The target was a bacterial ParE-like toxin domain protein from a type II toxin-antitoxin system.

Target sequence: MTDIKIWQMPAFKKAYKKLPSTHMLVVDEAIRAIVNNPSIGEEKKGDLSGVSVYKFKINHQQMLLAYEWDYENRILLALGVHENFYRDLKGKQ

Starting nanobody, numbered sequentially along the chain: EVQLVESGGGVVQPGGSLRLSCAASGFTIRGYTLYWYRQAAGIERELIASITVRGLQIYVDSVKGRFTISRDNSENTMYLQMNSLRAEDTGLYYCTAWDFNPDSDVSRAREYWGQGTLVTVSS

Modelled complex:
């Protein structure tokens, strides 16, 4: 049994709930990947130090999932597309 | 002891129907998102359908309109009704329960899997 907790920060929660239903399936798989291997995302530097970003595709669209993690936690920060993702993420710190 | 046990698999002709069941014991499915996966020989398993805690049914395009996922929390059982079956639907079908609730700020990442039930669609 794992004791890992998944936390949804407001930006992630809002973005997830606005997804088309079939996109939720792909994002569920991305969350599971982060739960099972939190090193799967790229660790960011500078203003985003401590944040990891996992890139994946839904159909032909690249999606980014920003998260923080430790041994017992996965903290889902944001979900979005590449264009304004990093600017919006920095504004939410 | 926690278990998910699939049943209802079998051999069926193209165009036929099967109903799969996924019975849980040792925990209540009420708080879990439930999923069906399938795995054909030589291929990685694929997620084909899910049903959320509130009963929202979600399907991949390849099964949409042909398969129906449902849950009965009082019987602690999930179902997959498969209609208009095709040869490419052949595979081992697994159910899973995952403690992720998108309406909650926090979820436990607990995940349970069944052992699978075989569906063969052949003429």
């Amino acid at each position: 049994m794992t004791d890992i907790k998944i936390w949804q920060m407001p930006a992630f929660k809002k973005a997830y709930k606005k997804l088309p239903s079939t996109h939720m399936l792909v994002v569920d798989e991305a969350i599971r990947a982060i739960v099972n291997n939190p090193s799967i995302g790229e660790e960011k530097k500078g203003d985003l130090s401590g944040v990891s970003v996992y890139k994946f595709k839904i159909n032909h669209q690249q999606m980014l999932l920003a998260y923080e993690w430790d041994y017992e936690n996965r903290i889902l920060l944001a979900l979005g597309v590449h264009e304004n993702f990093y600017r919006d993420l920095k504004g939410k710190q | 002891e926690v278990q998910l046990v699939e049943s209802g698999g079998g051999v069926v002709q193209p165009g036929g129907s099967l109903r799969l069941s996924c019975a849980a014991s040792g925990f209540t499915i009420r708080g879990y998102t439930l999923y069906w996966y399938r795995q054909a020989a030589g291929i990685e398993r694929e997620l084909i359908a899910s049903i959320t805690v509130r009963g929202l049914q979600i399907y991949v395009d390849s099964v949409k309109g042909r398969f129906t996922i449902s849950r009965d929390n009082s019987e602690n059982t999930m179902y997959l009704q498969m209609n208009s079956l095709r040869a490419e639907d052949t595979g081992l079908y697994y159910c899973t329960a995952w403690d992720f609730n998108p309406d909650s700020d926090v979820s436990r990442a607990r995940e349970y899997w069944g052992q699978g039930t075989l569906v063969t669609v052949s003429s």

All structures and changes in binding described here were computed, not measured.

Pro102Ile, in the binder's CDR3, was predicted to be neutral. Proline had rested against target Tyr16 and made a backbone hydrogen bond to target Gln8. Isoleucine spread across the target's helical Phe12, Lys13, Tyr16 and Lys17, but the Gln8 bond disappeared, as did one from the binder's Asp103 backbone to Lys13. The gains and losses may have cancelled, and the starting design remained the baseline.

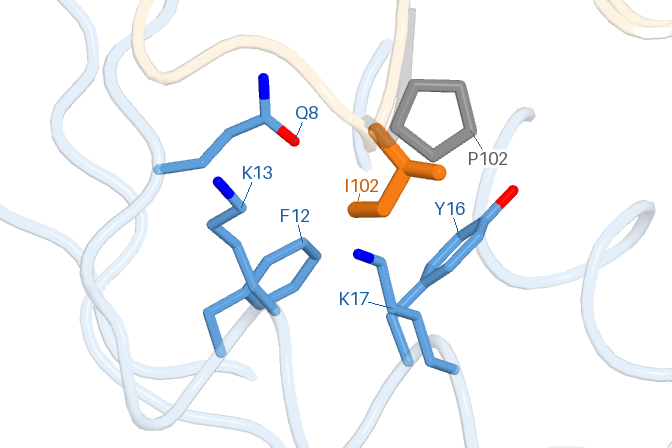
Pro102Ile, with the old side chain in gray, the new one in orange, and target Gln8, Phe12, Lys13, Tyr16 and Lys17 in blue. Only one of the repeated predictions is pictured each time, with dashes for its possible hydrogen bonds; the text counts only contacts that most of the models share.

Tyr35Thr, in CDR1, was computed to be unfavorable. Tyrosine had lain against Asp28 and Arg32 on a target helix and hydrogen-bonded to Asp28. Threonine only grazed Arg32. Although it also carries a hydroxyl, it was probably too short to deliver that group to the helix.

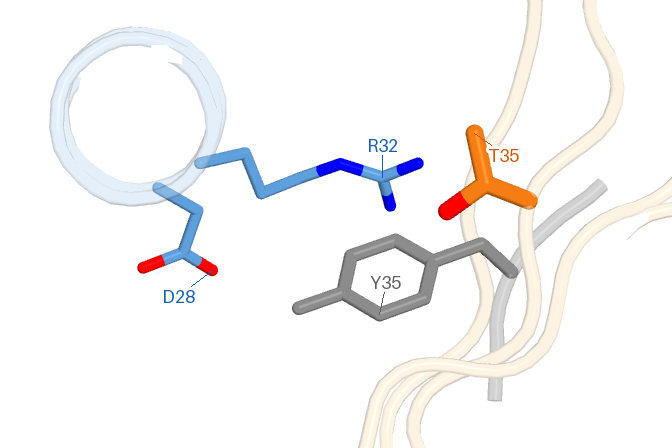
Tyr35Thr beside target Asp28 and Arg32.

With Pro102Phe in CDR3, predicted affinity was lower. Phenylalanine touched target Tyr16 and Lys17 but gave up the backbone bond to target Gln8, and binder Val106 lost contact with target Lys5. The rigid ring reached less of the helix than isoleucine had, which may have left too little compensation for those losses.

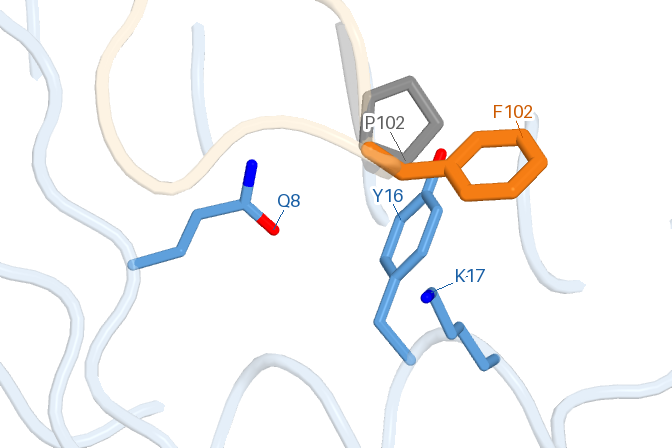
Pro102Phe with target Gln8, Tyr16 and Lys17.

Phe100Trp, also in CDR3, was predicted to strengthen binding. Phenylalanine had occupied a largely hydrophobic patch formed by target Ile6, Gln8, Tyr16 and Ile31. Tryptophan kept those contacts, reached target Leu76 and hydrogen-bonded to target Asp28, although binder Asn101 lost its backbone bond to Gln8. The indole offers more surface and an NH donor, which plausibly suited a greasy patch bordered by an acid. This variant became the baseline.

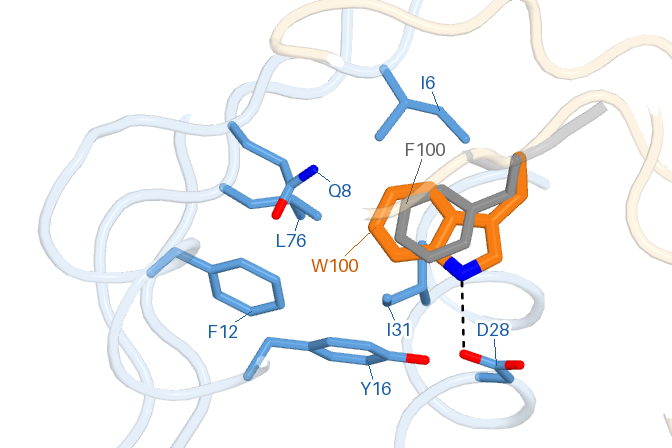
Phe100Trp among target Ile6, Gln8, Phe12, Tyr16, Asp28, Ile31 and Leu76.

The CDR3 substitution Arg110Gly was expected to hurt badly. Arginine had formed a salt bridge with Asp3, in a loop near the target's N-terminus, whereas glycine made no lasting contact. Losing the charge pair was the likeliest cause, and glycine's flexibility may also have loosened this stretch of CDR3.

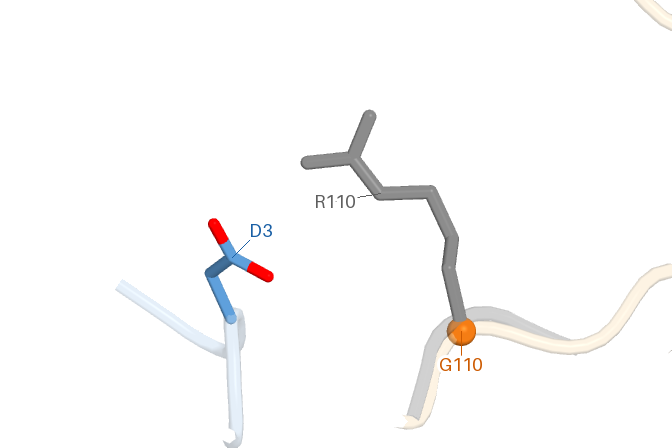
Arg110Gly next to target Asp3.

Ala109Leu, one position earlier, was predicted to be strongly deleterious. Alanine's methyl group had nestled among target Ile4, Ile6 and Val35. Leucine retained Ile4 and Val35 but lost Ile6. A backbone bond with Ile4 and a new hydrogen bond from binder Trp100 to target Tyr16 did not compensate, suggesting that this hydrophobic site had room only for a small side chain.

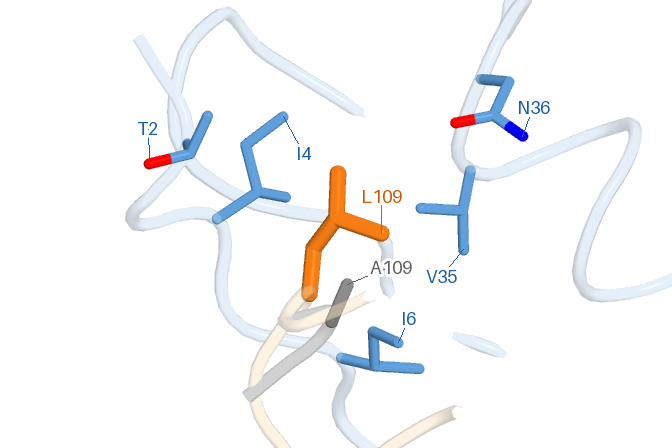
Ala109Leu with target Thr2, Ile4, Ile6, Val35 and Asn36.

Leu56Lys, in CDR2, was computed to be favorable. Leucine had made no consistent contact with the target, while lysine hydrogen-bonded to the target's helical Ser21. A flexible side chain with a polar tip apparently made better use of this edge of the interface. Lys56 joined Trp100 in the baseline.

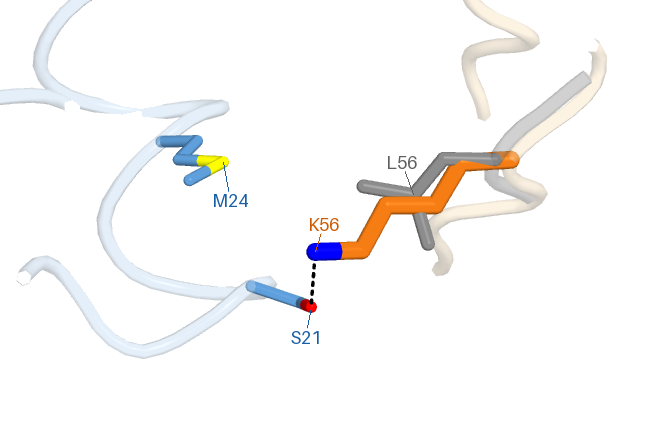
Leu56Lys near target Ser21 and Met24.

A variant combining Trp98Leu with the reversion Trp100Phe, both in CDR3, was predicted to weaken binding. Binder Trp98 had covered target Asp28, Ile31 and Arg32, but leucine merely brushed Arg32. Phe100 gave up the contact with target Leu76 and the hydrogen bond to Asp28. Surrounding bonds rearranged, with binder Thr96 now reaching Arg32. Both substitutions removed aromatic surface, and their shares of the loss could not be separated.

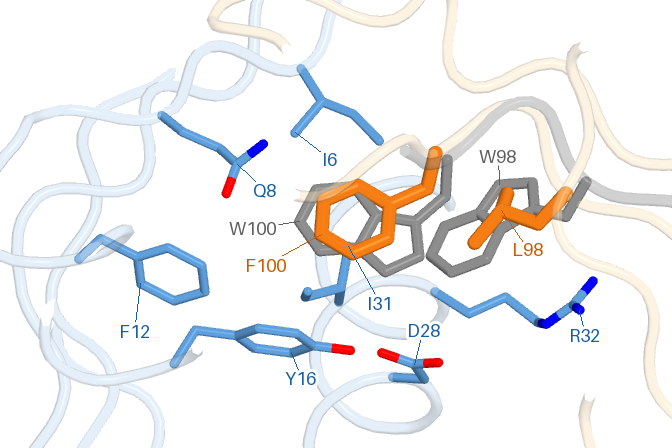
Trp98Leu and Trp100Phe with target Ile6, Gln8, Tyr16, Asp28, Ile31 and Arg32.

Ser104Glu, in CDR3, left predicted affinity about the same and was not carried forward. Both residues hydrogen-bonded to target Gln8 through their backbone. A contact that needs no particular side chain would explain why the extra length and charge mattered so little.

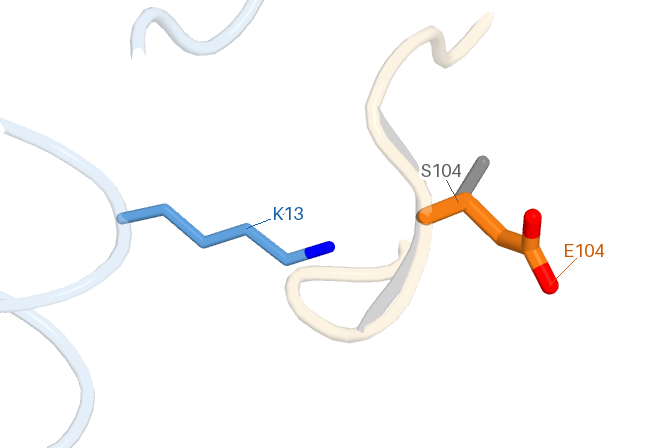
Ser104Glu beside target Lys13.

Tyr35Glu, in CDR1, was expected to hurt. Glutamate formed a salt bridge with target Arg32 but surrendered tyrosine's hydrogen bond and close contact with target Asp28. The new charge pair seemed a poor exchange for the ring and hydroxyl, perhaps partly because it brought another carboxylate near Asp28.

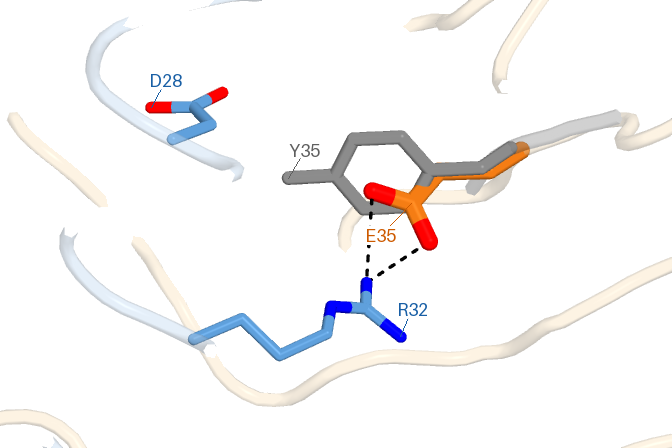
Tyr35Glu with target Asp28 and Arg32.

Together, Ile58Ser in CDR2 and Ser107Phe in CDR3 were computed to be highly unfavorable. Like isoleucine, Ser58 touched target Ser21 and Leu25, and it added a hydrogen bond to the Ser21 backbone, while binder Lys56 lost its own bond to that residue. Phe107 preserved the backbone pairing with target Ile6 and also leaned against it, while binder Trp100 lost contact with target Ile6 and Leu76. Disturbance at either site could have contributed, so neither substitution could be blamed alone.

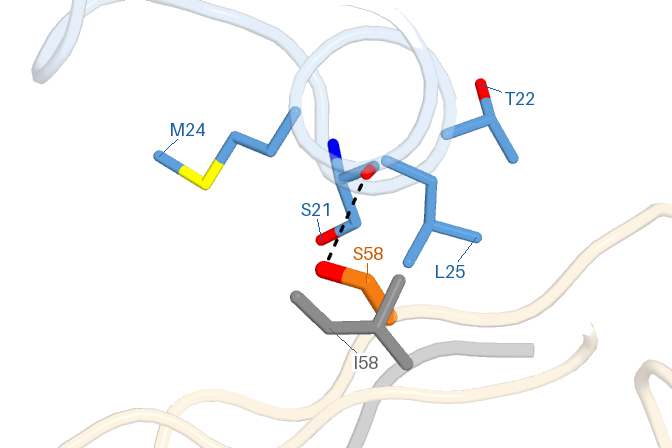
Ile58Ser with target Ser21, Thr22, Met24 and Leu25.

The CDR3 pair Ser104Asn and Ser107Asn was predicted to be neutral, leaving the baseline unchanged. Their respective backbone bonds to target Gln8 and Ile6 survived, consistent with both positions accepting modest polar side chains. Binder Trp100 lost its links to target Asp28 and Leu76 but gained a hydrogen bond to target Tyr16, so the indole may have had more than one workable arrangement.

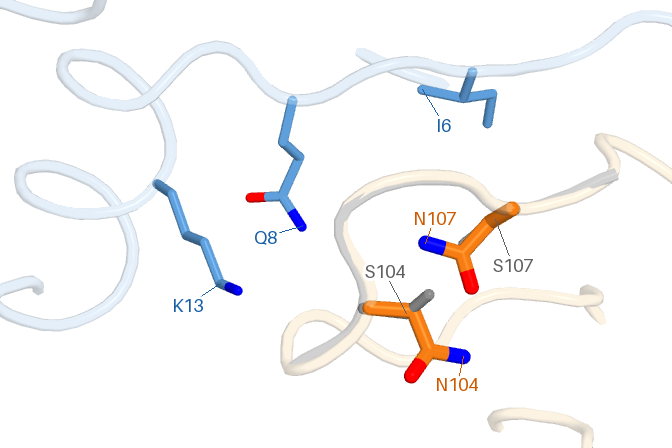
Ser104Asn and Ser107Asn along target Ile6, Gln8 and Lys13.

For Val106Pro, in CDR3, predicted affinity was much lower. Proline met Lys5 and Trp7 on the target strand, just as valine had. Nearby, however, binder Asp103 lost its backbone bond to target Lys13, and binder Ser104 and Asp105 lost theirs to target Gln8, although Asp105 found a side-chain bond instead. Proline restricts the backbone and lacks an amide hydrogen, so it probably distorted the segment running alongside the strand.

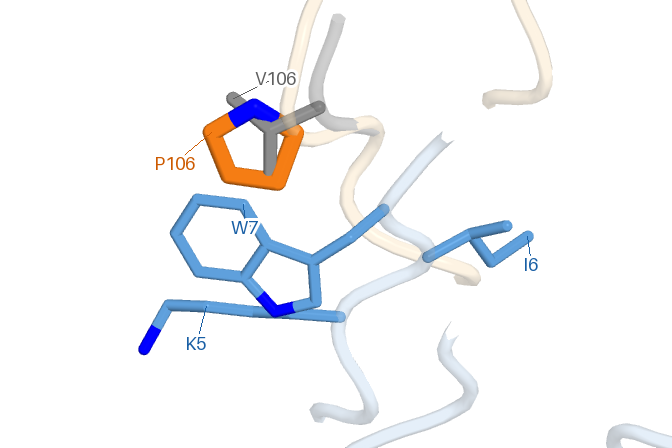
Val106Pro against target Lys5, Ile6 and Trp7.

Tyr59Met in CDR2, combined with Asp103Tyr in CDR3, was predicted to be deleterious. Either residue at position 59 only skimmed target Thr22 and Leu25. Tyr103 lost aspartate's backbone bond to target Lys13 and scarcely reached that residue. Removing an acid near target Lys13 and Lys17 was a plausible cause, though neither substitution was tested separately.

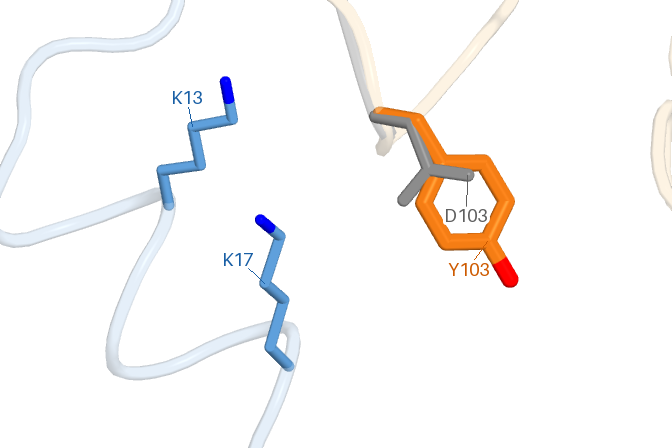
Asp103Tyr near target Lys13 and Lys17.

A variant carrying Lys56Arg in CDR2 and Pro102Ile in CDR3 was computed to be unfavorable. Arginine kept the hydrogen bond to target Ser21 and added contact with target Met24. Isoleucine again covered more of the helix at the expense of backbone bonds to target Gln8 and Lys13. Its neutrality on an earlier baseline pointed toward arginine or the combination, but the contacts offered no clear explanation.

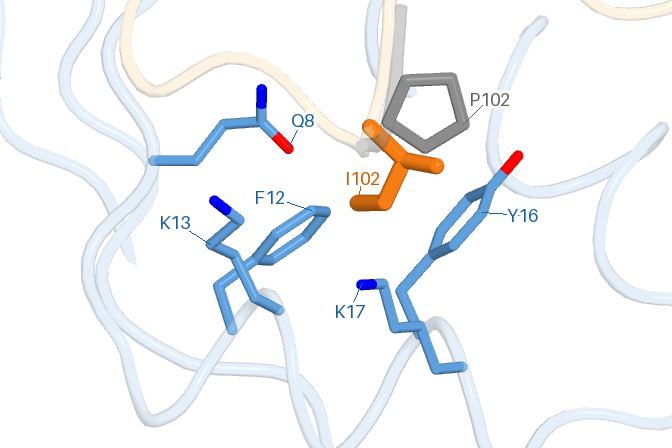
Pro102Ile with target Gln8, Phe12, Lys13, Tyr16 and Lys17.

Trp98Phe and Glu111Asp, made together in CDR3, were predicted to be beneficial. Phenylalanine retained target Ile31 and Arg32 and exchanged target Asp28 for the hydrophobic Ile6 and Val35. Aspartate kept glutamate's salt bridge to Arg32 without lying against it. Binder Tyr35 and Thr96 also gained contacts with Arg32, and binder Ser107 with Ile6. The smaller side chains may have let the surfaces fit more closely, though the credit belonged to the pair. Both entered the baseline.

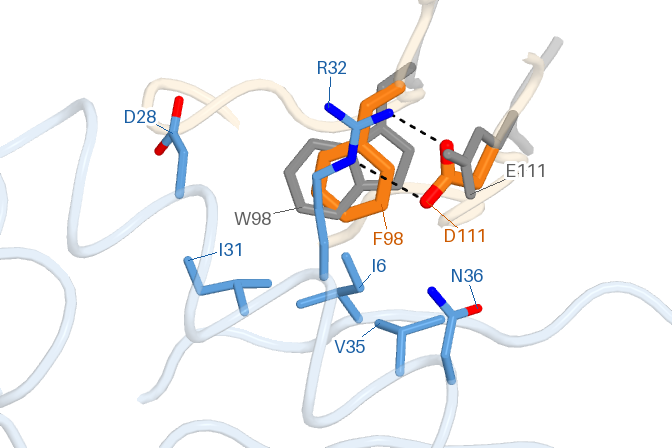
Trp98Phe and Glu111Asp among target Ile6, Asp28, Ile31, Arg32, Val35 and Asn36.

Ser107Tyr, in CDR3, was predicted to weaken binding. Serine had sat against target Ile6 and paired with its backbone, whereas tyrosine contacted target Trp7 instead. Binder Phe98 lost Ile6 too, and the backbone bonds from binder Asp103 and Asp105 to target Lys13 and Gln8 disappeared. Despite some new contacts nearby, the bulky ring appeared to disrupt the loop's alignment with the strand.

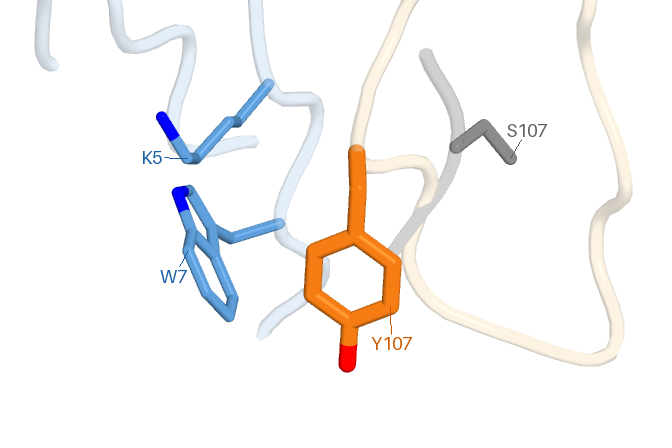
Ser107Tyr near target Lys5 and Trp7, with the old binder laid onto the new pose.

Thr96Tyr, at the start of CDR3, was expected to make little difference and was not kept. Threonine's hydrogen bond to target Arg32 gave way to packing by the tyrosine. Meanwhile, binder Tyr35 lost its contact with that arginine and binder Asp111 its salt bridge, so the ring seemed only to replace existing interactions.

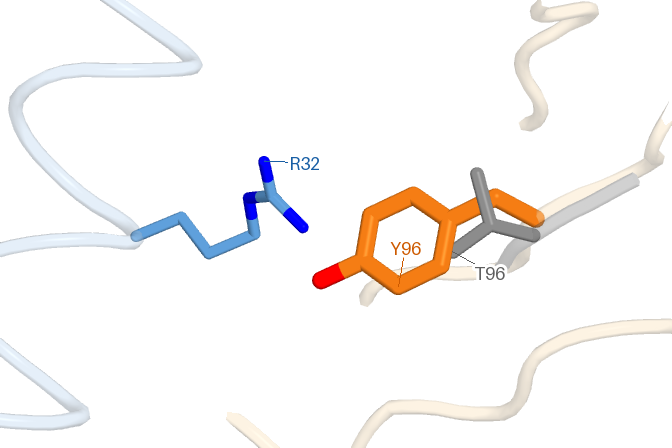
Thr96Tyr beside target Arg32.

With Tyr35Ser in CDR1, predicted affinity was far lower. Tyrosine had hydrogen-bonded to target Asp28 and lain against both it and target Arg32, while serine held no stable contact. Binder Ser107 and Arg110 also lost packing against target Ile6 and Asp3, and a new bond from binder Tyr37 to Arg32 did not compensate. As with threonine, a short side chain apparently could not span the gap.

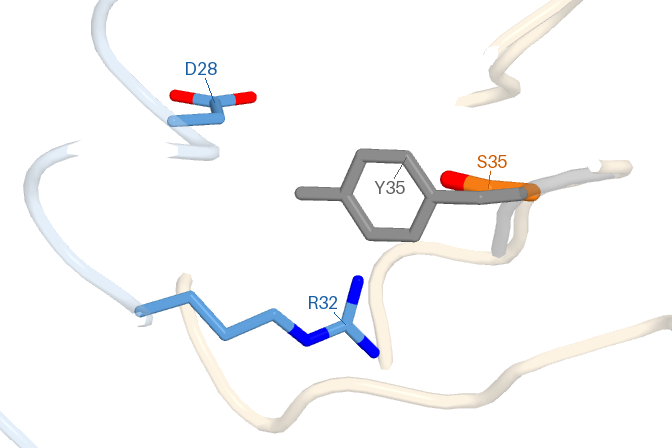
Tyr35Ser with target Asp28 and Arg32.

The best design overall carried Leu56Lys, Trp98Phe, Phe100Trp and Glu111Asp. Its interface was modelled with confidence, and its predicted binding was far stronger than that of the starting nanobody.

Final sequence: EVQLVESGGGVVQPGGSLRLSCAASGFTIRGYTLYWYRQAAGIERELIASITVRGKQIYVDSVKGRFTISRDNSENTMYLQMNSLRAEDTGLYYCTAFDWNPDSDVSRARDYWGQGTLVTVSS

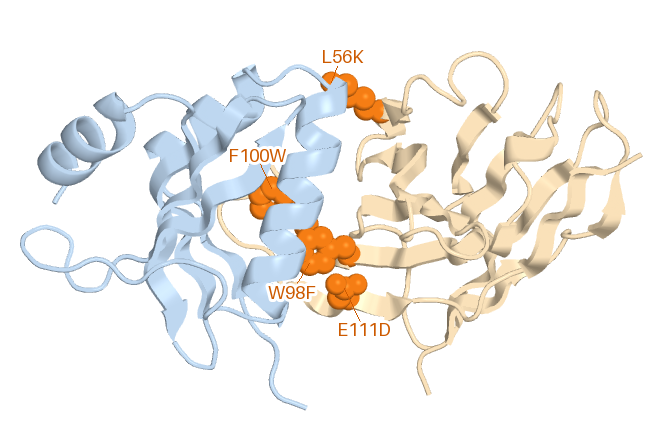
The final complex, with the target in pale blue, the binder in pale orange and the side chains that differ from the start as orange spheres.

The predictions favored a binder that filled the hydrophobic patch around target Ile6 and Ile31 with aromatic rings: tryptophan at position 100, and phenylalanine at 98 when accompanied by Asp111. They also favored binder Tyr35 against target Asp28 and Arg32, where threonine, serine and glutamate all fell short. Binder Tyr37, Leu47 and Ile58 extended the contact along the same helical face, though none was tested alone.

Along the target strand, the predictions favored an undisturbed CDR3 backbone bonded to target Ile6 and Gln8, with valine at binder position 106, a small polar residue at 107 and alanine at 109. Around the rim, the preferred design paired binder Lys56 with target Ser21 and binder Arg110 with target Asp3, while binder Asp103, Asp105 and Asp111 met target Lys17, Lys13 and Arg32, respectively. Binder position 104 tolerated other polar residues, 96 accepted tyrosine and 102 accepted isoleucine, all without predicted gain. The changes to avoid, by these predictions, were shortening Tyr35, removing the Arg110 side chain, placing proline at 106, enlarging Ala109, and putting aromatic bulk at 102 or 107.